The target is a bacterial HepT-like domain-containing protein.

Target sequence: MNSKLLKLAQEIKLEISFLEISIERSLLGWQRYLESNDQLYLDSVALGLHNFYSGLERLFEKVAKVVDGSLPSGANWHQLLLEQISLENPERRPALISVESRKALEEYRGLRHVVRNVYAFQLEPEKLRLLVESAPSIFTQIKTECLAFASFLEH

Starting minibinder sequence: MRRETKREREEREKRELRRGMAVGIVAFVLAKARNGLPVTDRELRKAGEAMVYLAREAREEAQ

Here is the predicted structure of the unmutated complex.
């Protein structure tokens, strides 16, 4: 049994628990926005979705580093990492996430740029609605995929 | 007691890695199936090959 892989499996499970909190906070913020029409709640929605994707990206970076032994580089490394993780590495691991999950996550990857480059008061509710409303089902799928991958690492 | 040669150590390490990979692939596919995730044809084939490998290894060890 490889202790590095066991540690990685535990780190995956821990990160999943933090991602769950980020999703819950985004949903609460969205619920409060719908109840109050208070635009300030959109900031918490955007931050929660950003943290969800950034945390998931950190998880993928750990897998790429520990299992594949290589990380993408360059200006488009965020996209390349997502692609790398969605493909099997025939000698090292199965694909971590499905193509369907990769495609769904591309929508959240785009939000990273918006949050970094747009003042919070410029957030548009309709652009966030699709992301926050779909986040629970997308998270459930990806959580299940990541936990199946943790089973691969543990055995 | 005879010491293990470099070639013998490398073959043992390769066998242990292959066994670990086989067990891991079976565990992965079972986890996906149990939780309702699609299992691709390639994943299923690799799990089947892994199960055959593990069964053969177990029989050889019992001899």
């Amino acid at each position: 049994m490889n202790s590095k892989l066991l540690k990685l499996a535990q780190e995956i499970k821990l990160e999943i628990s933090f991602l769950e909190i980020s999703i819950e906070r985004s949903l609460l913020g969205w619920q409060r926005y719908l109840e109050s029409n208070d635009q300030l709640y959109l900031d918490s929605v955007a931050l929660g979705l950003h943290n969800f994707y950034s945390g998931l990206e950190r998880l993928f970076e750990k897998v790429a580093k520990v299992v594949d032994g290589s990380l993408p580089s360059g200006a488009n490394w965020h996209q390349l990492l997502l692609e790398q993780i969605s493909l099997e590495n025939p000698e090292r691991r199965p694909a971590l996430i499905s193509v369907e999950s990769r495609k769904a996550l591309e929508e959240y990857r785009g939000l990273r740029h918006v949050v970094r480059n747009v003042y919070a008061f410029q957030l548009e509710p309709e652009k966030l609605r699709l992301l926050v409303e779909s986040a629970p089902s997308i998270f459930t799928q990806i959580k299940t995929e990541c936990l199946a991958f943790a089973s691969f690492l543990e055995h | 007691m005879r010491r293990e040669t470099k070639r013998e150590r490398e073959e043992r390490e390769k066998r242990e890695l292959r066994r670990g990979m086989a067990v891991g692939i079976v565990a992965f596919v079972l986890a996906k199936a149990r939780n309702g995730l699609p299992v691709t044809d390639r994943e299923l084939r690799k799990a089947g090959e892994a199960m055959v490998y593990l069964a053969r290894e177990a029989r050889e060890e019992a001899q």

Every structure and every effect on binding described here comes from computation, with nothing measured in an experiment.

## Mutant 1

Should we expect the binder swaps Phe28→Val/Ala31→Ile/Leu37→His/Lys46→Glu to leave binding intact, or change it?

Result: Change it, much for the worse, the prediction says. The starting design remains the baseline, and the mutant has no reliable bound structure. In the baseline, Phe28 on helix 1 nestles against target Pro94, Ala148, Phe149 and Phe152, Ala31 meets target Ala148, and loop residue Leu37 rests on target Thr144 and Glu145. Valine probably underfills the aromatic ring's place, while Glu46 on helix 2 brings negative charge near target Glu88.

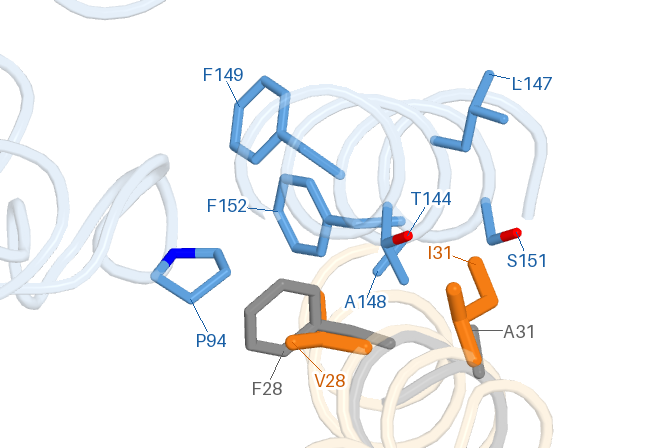
Phe28→Val and Ala31→Ile overlaid on the baseline pose, with old side chains gray, new ones orange and target residues, including Pro94, Ala148 and Phe152, blue. In every panel, a dashed line is a polar contact in that particular model; the description keeps to bonds found in a majority of the models.

## Mutant 2

Does Gly20→Leu/Ile25→Val/Lys32→Phe/Lys46→Arg improve or worsen binding?

Result: It is predicted to worsen it greatly, leaving no trustworthy pose. Ile25 lies against target Pro94 and Phe152, so shortening it may loosen that nonpolar contact. Gly20, Lys32 and Lys46 only graze the target, and larger replacements might not fit. The effects cannot be separated.

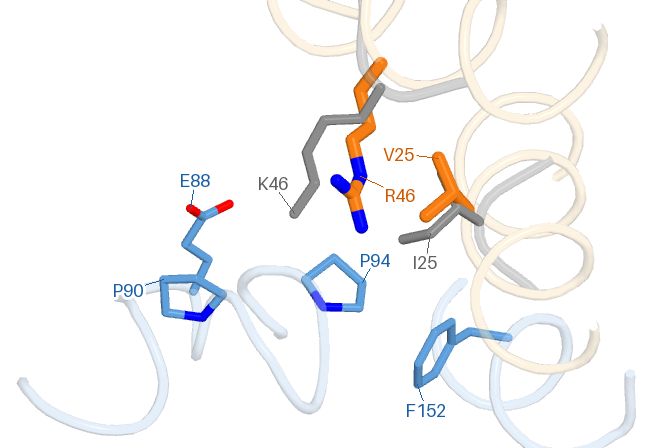
Lys46→Arg and Ile25→Val on the baseline pose, with target Glu88, Pro90, Pro94 and Phe152.

## Mutant 3

Is Gly20→Ser/Asn35→Ser going to bind the target worse?

Result: No, better, by prediction, and this mutant becomes the baseline. On helix 1, Gly20 only brushes the target's last residue, His155, whereas Ser20 hydrogen-bonds to its backbone. Ser35 gives up most of the contact Asn35 makes with target Thr144. The new bond is a plausible contributor, though neither swap is tested alone.

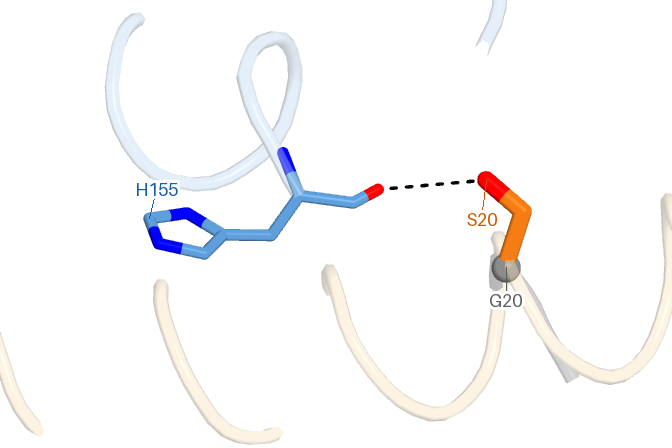
Gly20→Ser beside target His155.

## Mutant 4

Met21→Thr/Gly24→Met: good idea or bad idea for binding?

Result: Bad idea; predicted binding drops sharply, and no convincing complex forms. Met21 reaches from helix 1 to target Arg92 and Phe152, a distance threonine may be too short to cover. Gly24 just skims target Phe152 and His155. With no side chain, glycine can let a helix approach closely, and methionine could prop it away.

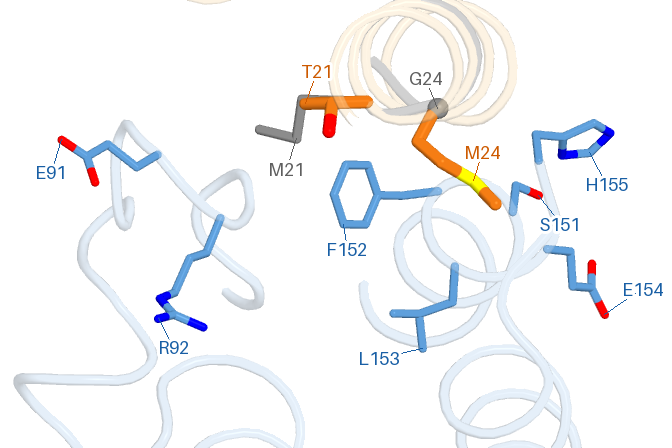
Met21→Thr and Gly24→Met on the baseline pose, with target Arg92, Phe152 and His155.

## Mutant 5

Is Arg3→Gly/Met21→Phe/Val23→Ala/Ala33→Arg a poorer binder than the baseline?

Result: No, it is predicted to be a better binder, and all four swaps pass into the new baseline. Phe21 keeps methionine's contacts with target Arg92 and Phe152 and adds Glu91. A flat ring suits both an aromatic neighbor and the long side chains of that target loop, making this the likeliest, though unproven, source of the gain. Ala23 largely withdraws from target His155, and positions 3 and 33 make no lasting contact before or after.

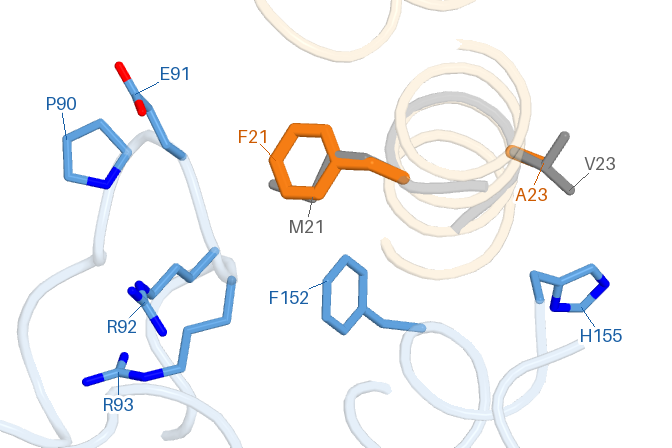
Met21→Phe and Val23→Ala with target Glu91, Arg92, Phe152 and His155.

## Mutant 6

Determine whether Arg45→Glu/Val52→Pro retains, exceeds or falls short of the baseline's binding.

Result: It falls short in the prediction. Neither helix 2 position holds a contact with the target in either design, so the contacts offer no explanation. Proline lacks the backbone NH that a helix needs for hydrogen bonding and may disturb the fold; the charge reversal could also matter.

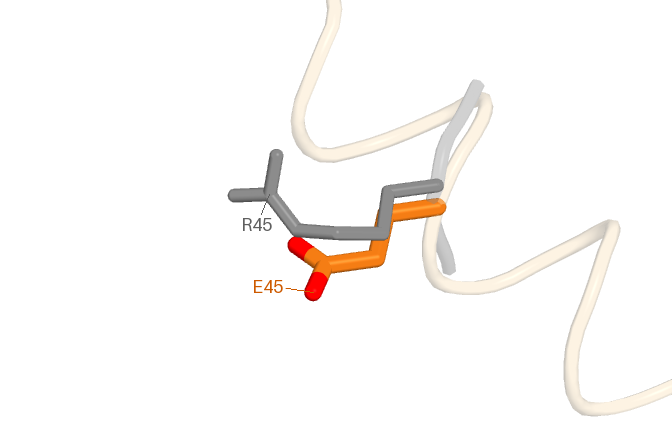
Arg45→Glu, with no target residue close enough to draw.

## Mutant 7

Should we expect Asp41→Pro/Ala47→Phe to leave binding intact, or change it?

Result: Leave it about intact, as modelled, so the baseline stays. Both helix 2 positions remain out of steady contact with the target. Position 41 is near the start of the helix, where proline is usually easier to accommodate.

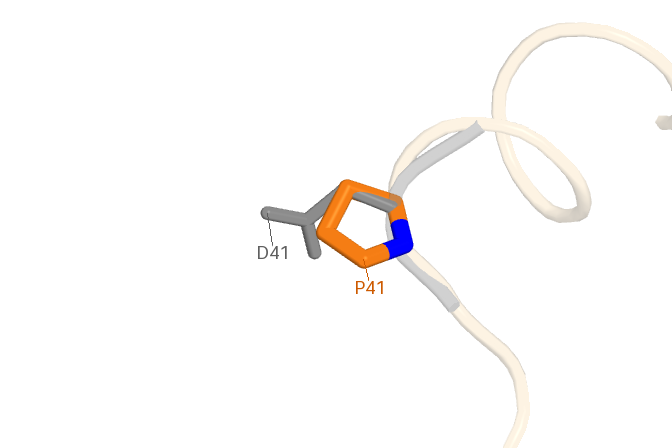
Asp41→Pro, with no target residue nearby.

## Mutant 8

Can you tell whether Ser20→Leu/Phe28→Met improves or worsens binding?

Result: It worsens predicted binding severely, and the binder's placement becomes uncertain. Leucine has no hydroxyl to offer the backbone of target His155. Methionine is nonpolar but flexible, and may be a poor substitute for a rigid ring among target Pro94, Phe149 and Phe152. Either swap could be responsible.

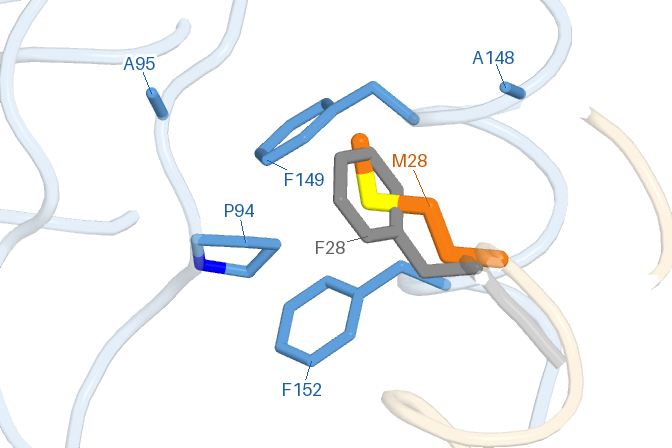
Phe28→Met with target Pro94, Ala148, Phe149 and Phe152.

## Mutant 9

Will Asp41→Pro/Glu57→Ala bind the target worse?

Result: No, about equally, according to the prediction, and the baseline is kept. These helix 2 positions have no stable target contact with either set of residues. Elsewhere, the hydrogen bond from Ser20 to target His155 disappears without evident cost, which suggests that it is not essential.

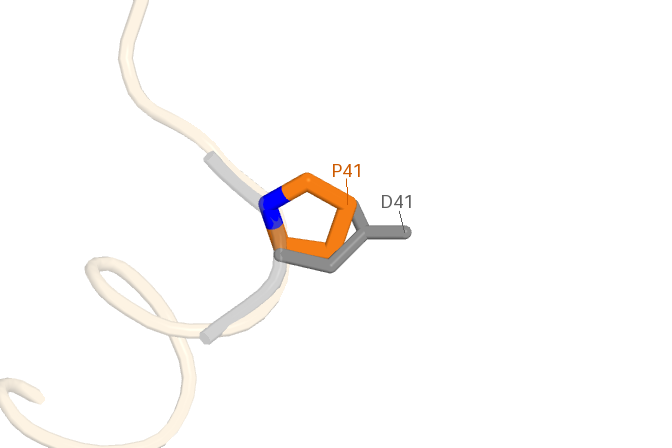
Asp41→Pro, with no target residue in range.

## Mutant 10

Arg2→Pro/Glu57→Ala: good idea or bad idea for binding?

Result: Neither, really. Predicted binding holds steady, and the swaps are not adopted. Position 2 is in the binder's N-terminal loop and position 57 is late in helix 2. Neither engages the target, so there is no direct contact to lose, and none is gained.

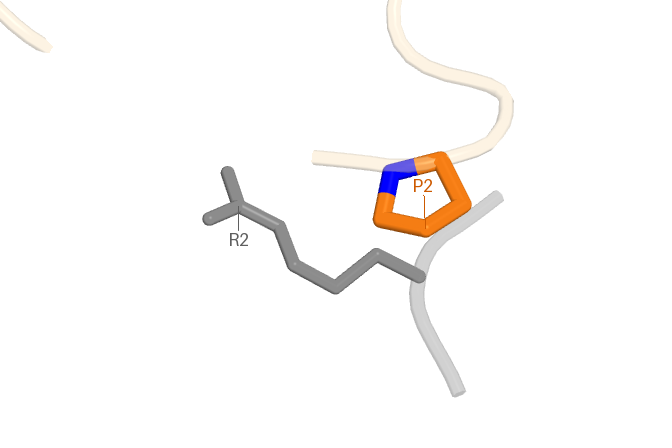
Arg2→Pro, with no target residue near enough to show.

## Mutant 11

Is Ile25→Leu/Ala31→Lys/Leu37→Tyr/Lys46→Glu a poorer binder than the baseline?

Result: Yes, a far poorer one by prediction, with no dependable pose. Lys31 puts a long, charged side chain where a methyl group meets target Ala148. Leu25 changes the shape presented to target Pro94 and Phe152, Tyr37 adds bulk by target Thr144 and Glu145, and Glu46 may repel target Glu88. Any of these could contribute.

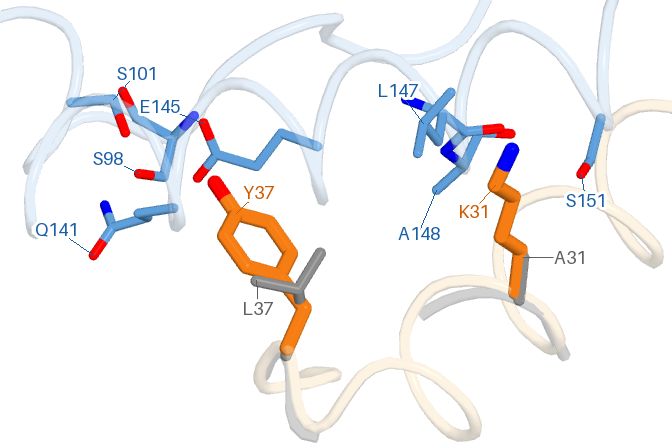
Leu37→Tyr and Ala31→Lys on the baseline pose, with target Gln141, Glu145 and Ala148.

## Mutant 12

Determine whether Phe21→Leu/Ala31→Val retains, exceeds or falls short of the baseline's binding.

Result: Its computed binding falls short. Leu21 still touches target Phe152 but loses Glu91 and Arg92, suggesting that nonpolar character needs to come with enough reach. Val31 keeps alanine's contact with target Ala148 and gains no new partner, and its extra bulk may share the blame.

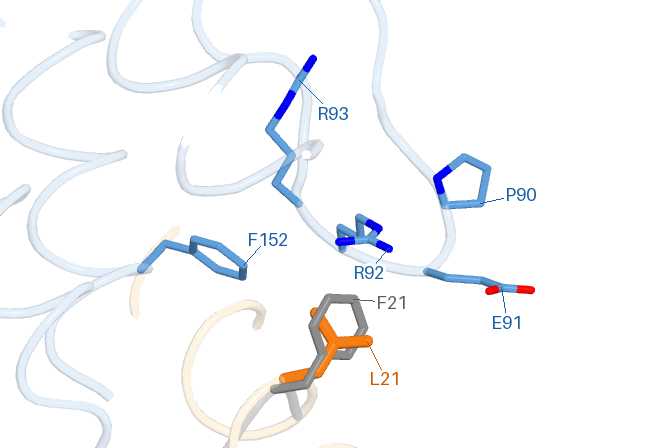
Phe21→Leu with target Glu91, Arg92 and Phe152.

## Mutant 13

Should we expect Met1→His/Val52→Pro/Tyr53→Trp/Ala55→Pro to leave binding intact, or change it?

Result: Change it, for the worse, in the model. None of these positions has a persistent target contact before or after, so the cause is probably indirect. Two prolines inside helix 2 could distort the binder, and Val52→Pro also appears in the weakened mutant 6.

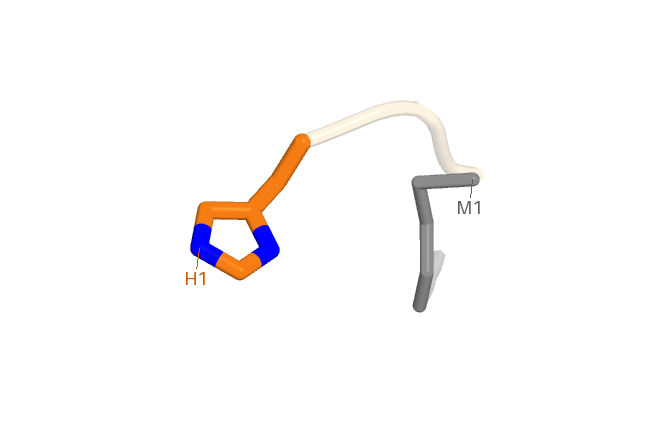
Met1→His with the old binder overlaid on the new pose and no target residue nearby.

## Mutant 14

Does Phe21→Lys/Phe28→Tyr/Ala31→Ile/Arg42→Lys improve or worsen binding?

Result: It is predicted to worsen it greatly, and no clear binding arrangement emerges. Lys21 replaces a ring with positive charge beside target Arg92. Tyr28 brings a hydroxyl into a nonpolar patch, and Ile31 may crowd target Ala148. On helix 2, Arg42 forms a salt bridge with target Glu88; lysine keeps the charge but may not reproduce the geometry.

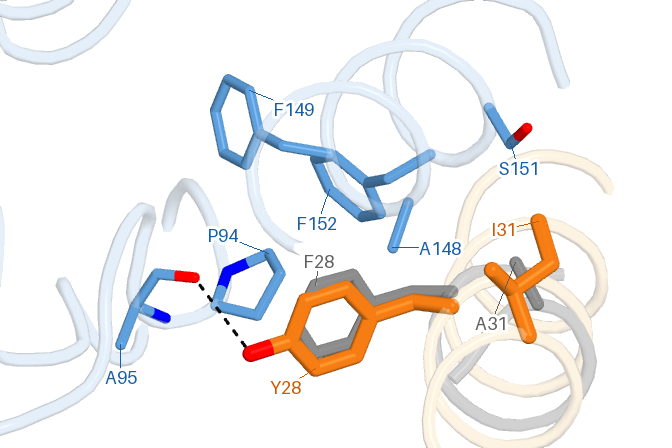
Phe28→Tyr and Ala31→Ile with target Pro94, Ala148, Phe149 and Phe152.

## Mutant 15

Is Ser20→Thr/Gly24→Phe going to bind the target worse?

Result: Yes, far worse by prediction, without a credible bound structure. Threonine keeps serine's hydroxyl, though it adds a methyl near target His155. The stronger suspect is Phe24, which puts a whole ring where glycine passes target Phe152 and His155. That reading agrees with mutant 4, which also enlarges this position.

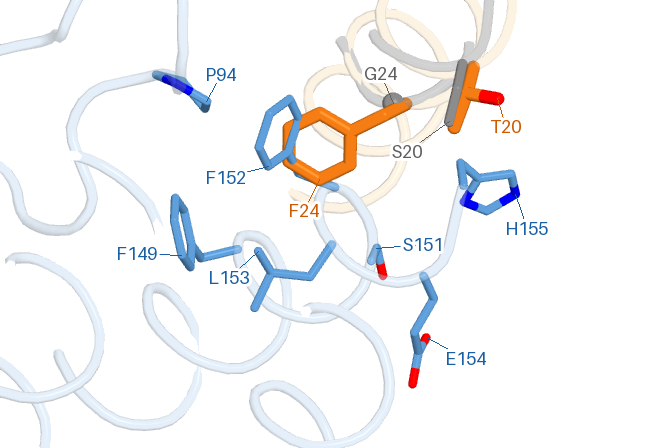
Gly24→Phe and Ser20→Thr on the baseline pose, with target Ser151, Phe152 and His155.

## Mutant 16

Ser20→Asn/Ala27→Ile: good idea or bad idea for binding?

Result: Bad idea; modelled affinity drops. Asn20 loses the hydrogen bond to target His155 and makes only glancing contact. Ile27, on helix 1, meets target Ser151 and His155 just as alanine does. Since mutant 9 loses the same bond harmlessly, a poor fit of one or both larger side chains seems the likelier cause.

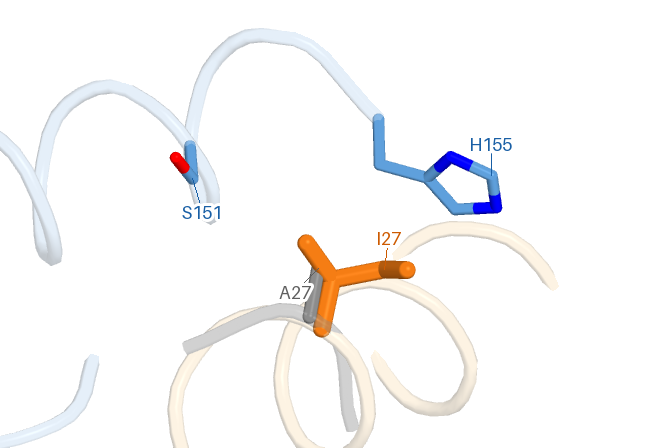
Ala27→Ile with target Ser151 and His155.

## Mutant 17

Is Ser20→Ala/Phe28→His/Arg42→Met/Lys46→Ala a poorer binder than the baseline?

Result: Yes, it is expected to be much poorer, and its position on the target is unresolved. Histidine offers a smaller, more polar ring to target Pro94, Phe149 and Phe152. Met42 cannot form the salt bridge with target Glu88, Ala46 removes another positive charge nearby, and Ala20 lacks the hydroxyl that binds target His155. Their individual costs are unknown.

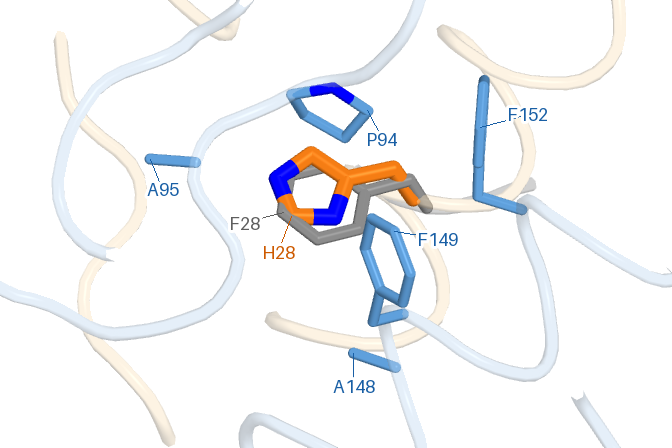
Phe28→His on the baseline pose, with target Pro94, Ala148, Phe149 and Phe152.

## Mutant 18

Determine whether Ser20→Asn/Gly24→Asp/Ala31→Glu/Ser35→Tyr retains, exceeds or falls short of the baseline's binding.

Result: It falls far short in the prediction, with no well-defined complex. All four swaps enlarge small residues along helix 1, which faces the target from His155 back to Thr144. Asp24 and Glu31 also place charges against target Phe152 and Ala148. Crowding and the cost of burying charge are both plausible causes.

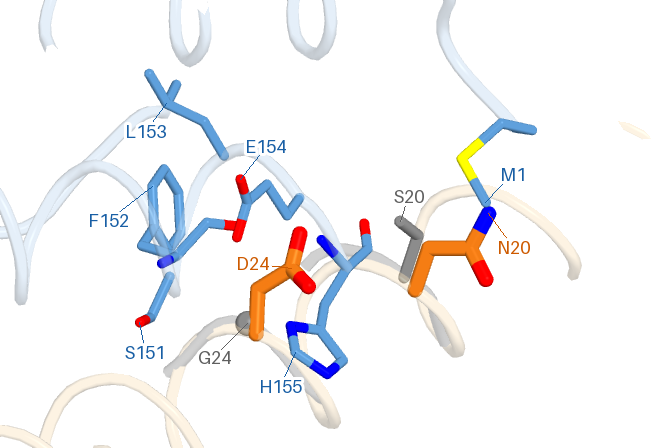
Gly24→Asp and Ser20→Asn on the baseline pose, with target Phe152, Glu154 and His155.

## Mutant 19

Should we expect Phe21→Asp/Leu37→Asn to leave binding intact, or change it?

Result: Change it, much for the worse, with no reliable pose predicted. Aspartate might seem a match for target Arg92, but it is short, lies near target Glu91 and cannot replace the ring against target Phe152. Asn37 gives up the nonpolar surface that leucine lays on target Thr144 and Glu145. The swaps probably weaken both ends of the interface.

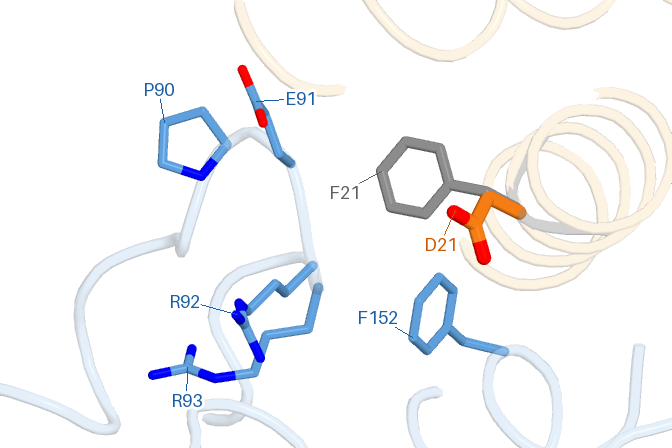
Phe21→Asp on the baseline pose, with target Glu91, Arg92 and Phe152.

## What the target wants

The best design overall is mutant 5, which differs from the start by Arg3→Gly/Gly20→Ser/Met21→Phe/Val23→Ala/Ala33→Arg/Asn35→Ser. It is predicted to bind far better than the starting design, and its interface is modelled with confidence.

Final sequence: MRGETKREREEREKRELRRSFAAGIVAFVLAKRRSGLPVTDRELRKAGEAMVYLAREAREEAQ

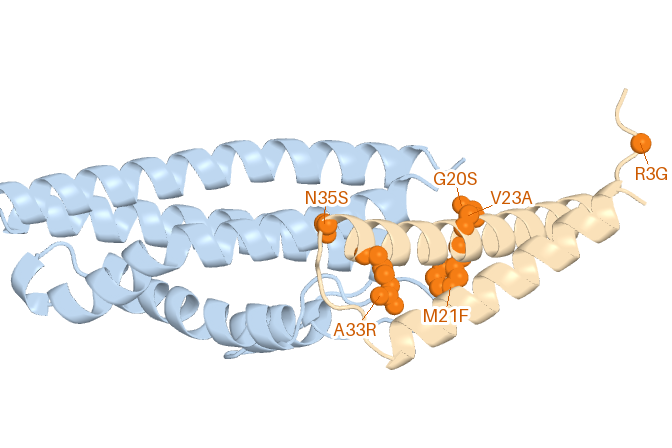
The final complex, with the target pale blue, the binder pale orange and side chains that differ from the start as orange spheres.

The predictions favor a binder whose first helix lays nonpolar side chains across target Pro94, Ala148, Phe149 and Phe152. Binder Phe28 and Ile25 cover this patch, and Phe21 extends the contact to target Glu91 and Arg92. Between them, the predictions favor small residues: Gly24, Ala27 and Ala31 appear to let the helix sit close to the target.

At the edges, the favored binder has Leu37 against target Thr144 and Glu145, Arg42 paired with target Glu88, and a small Ser20 by target His155, although the serine's hydrogen bond seems dispensable. Binder positions 2, 41, 47 and 57 tolerate the swaps tried.

The predictions argue against bulk or charge at binder positions 24 and 31, bulk at 27, short or charged residues at 21, replacing Phe28, and proline within the body of helix 2. Every mutant changes several residues at once, so these preferences are inferred from combinations, and whether any of the designs really binds remains unknown.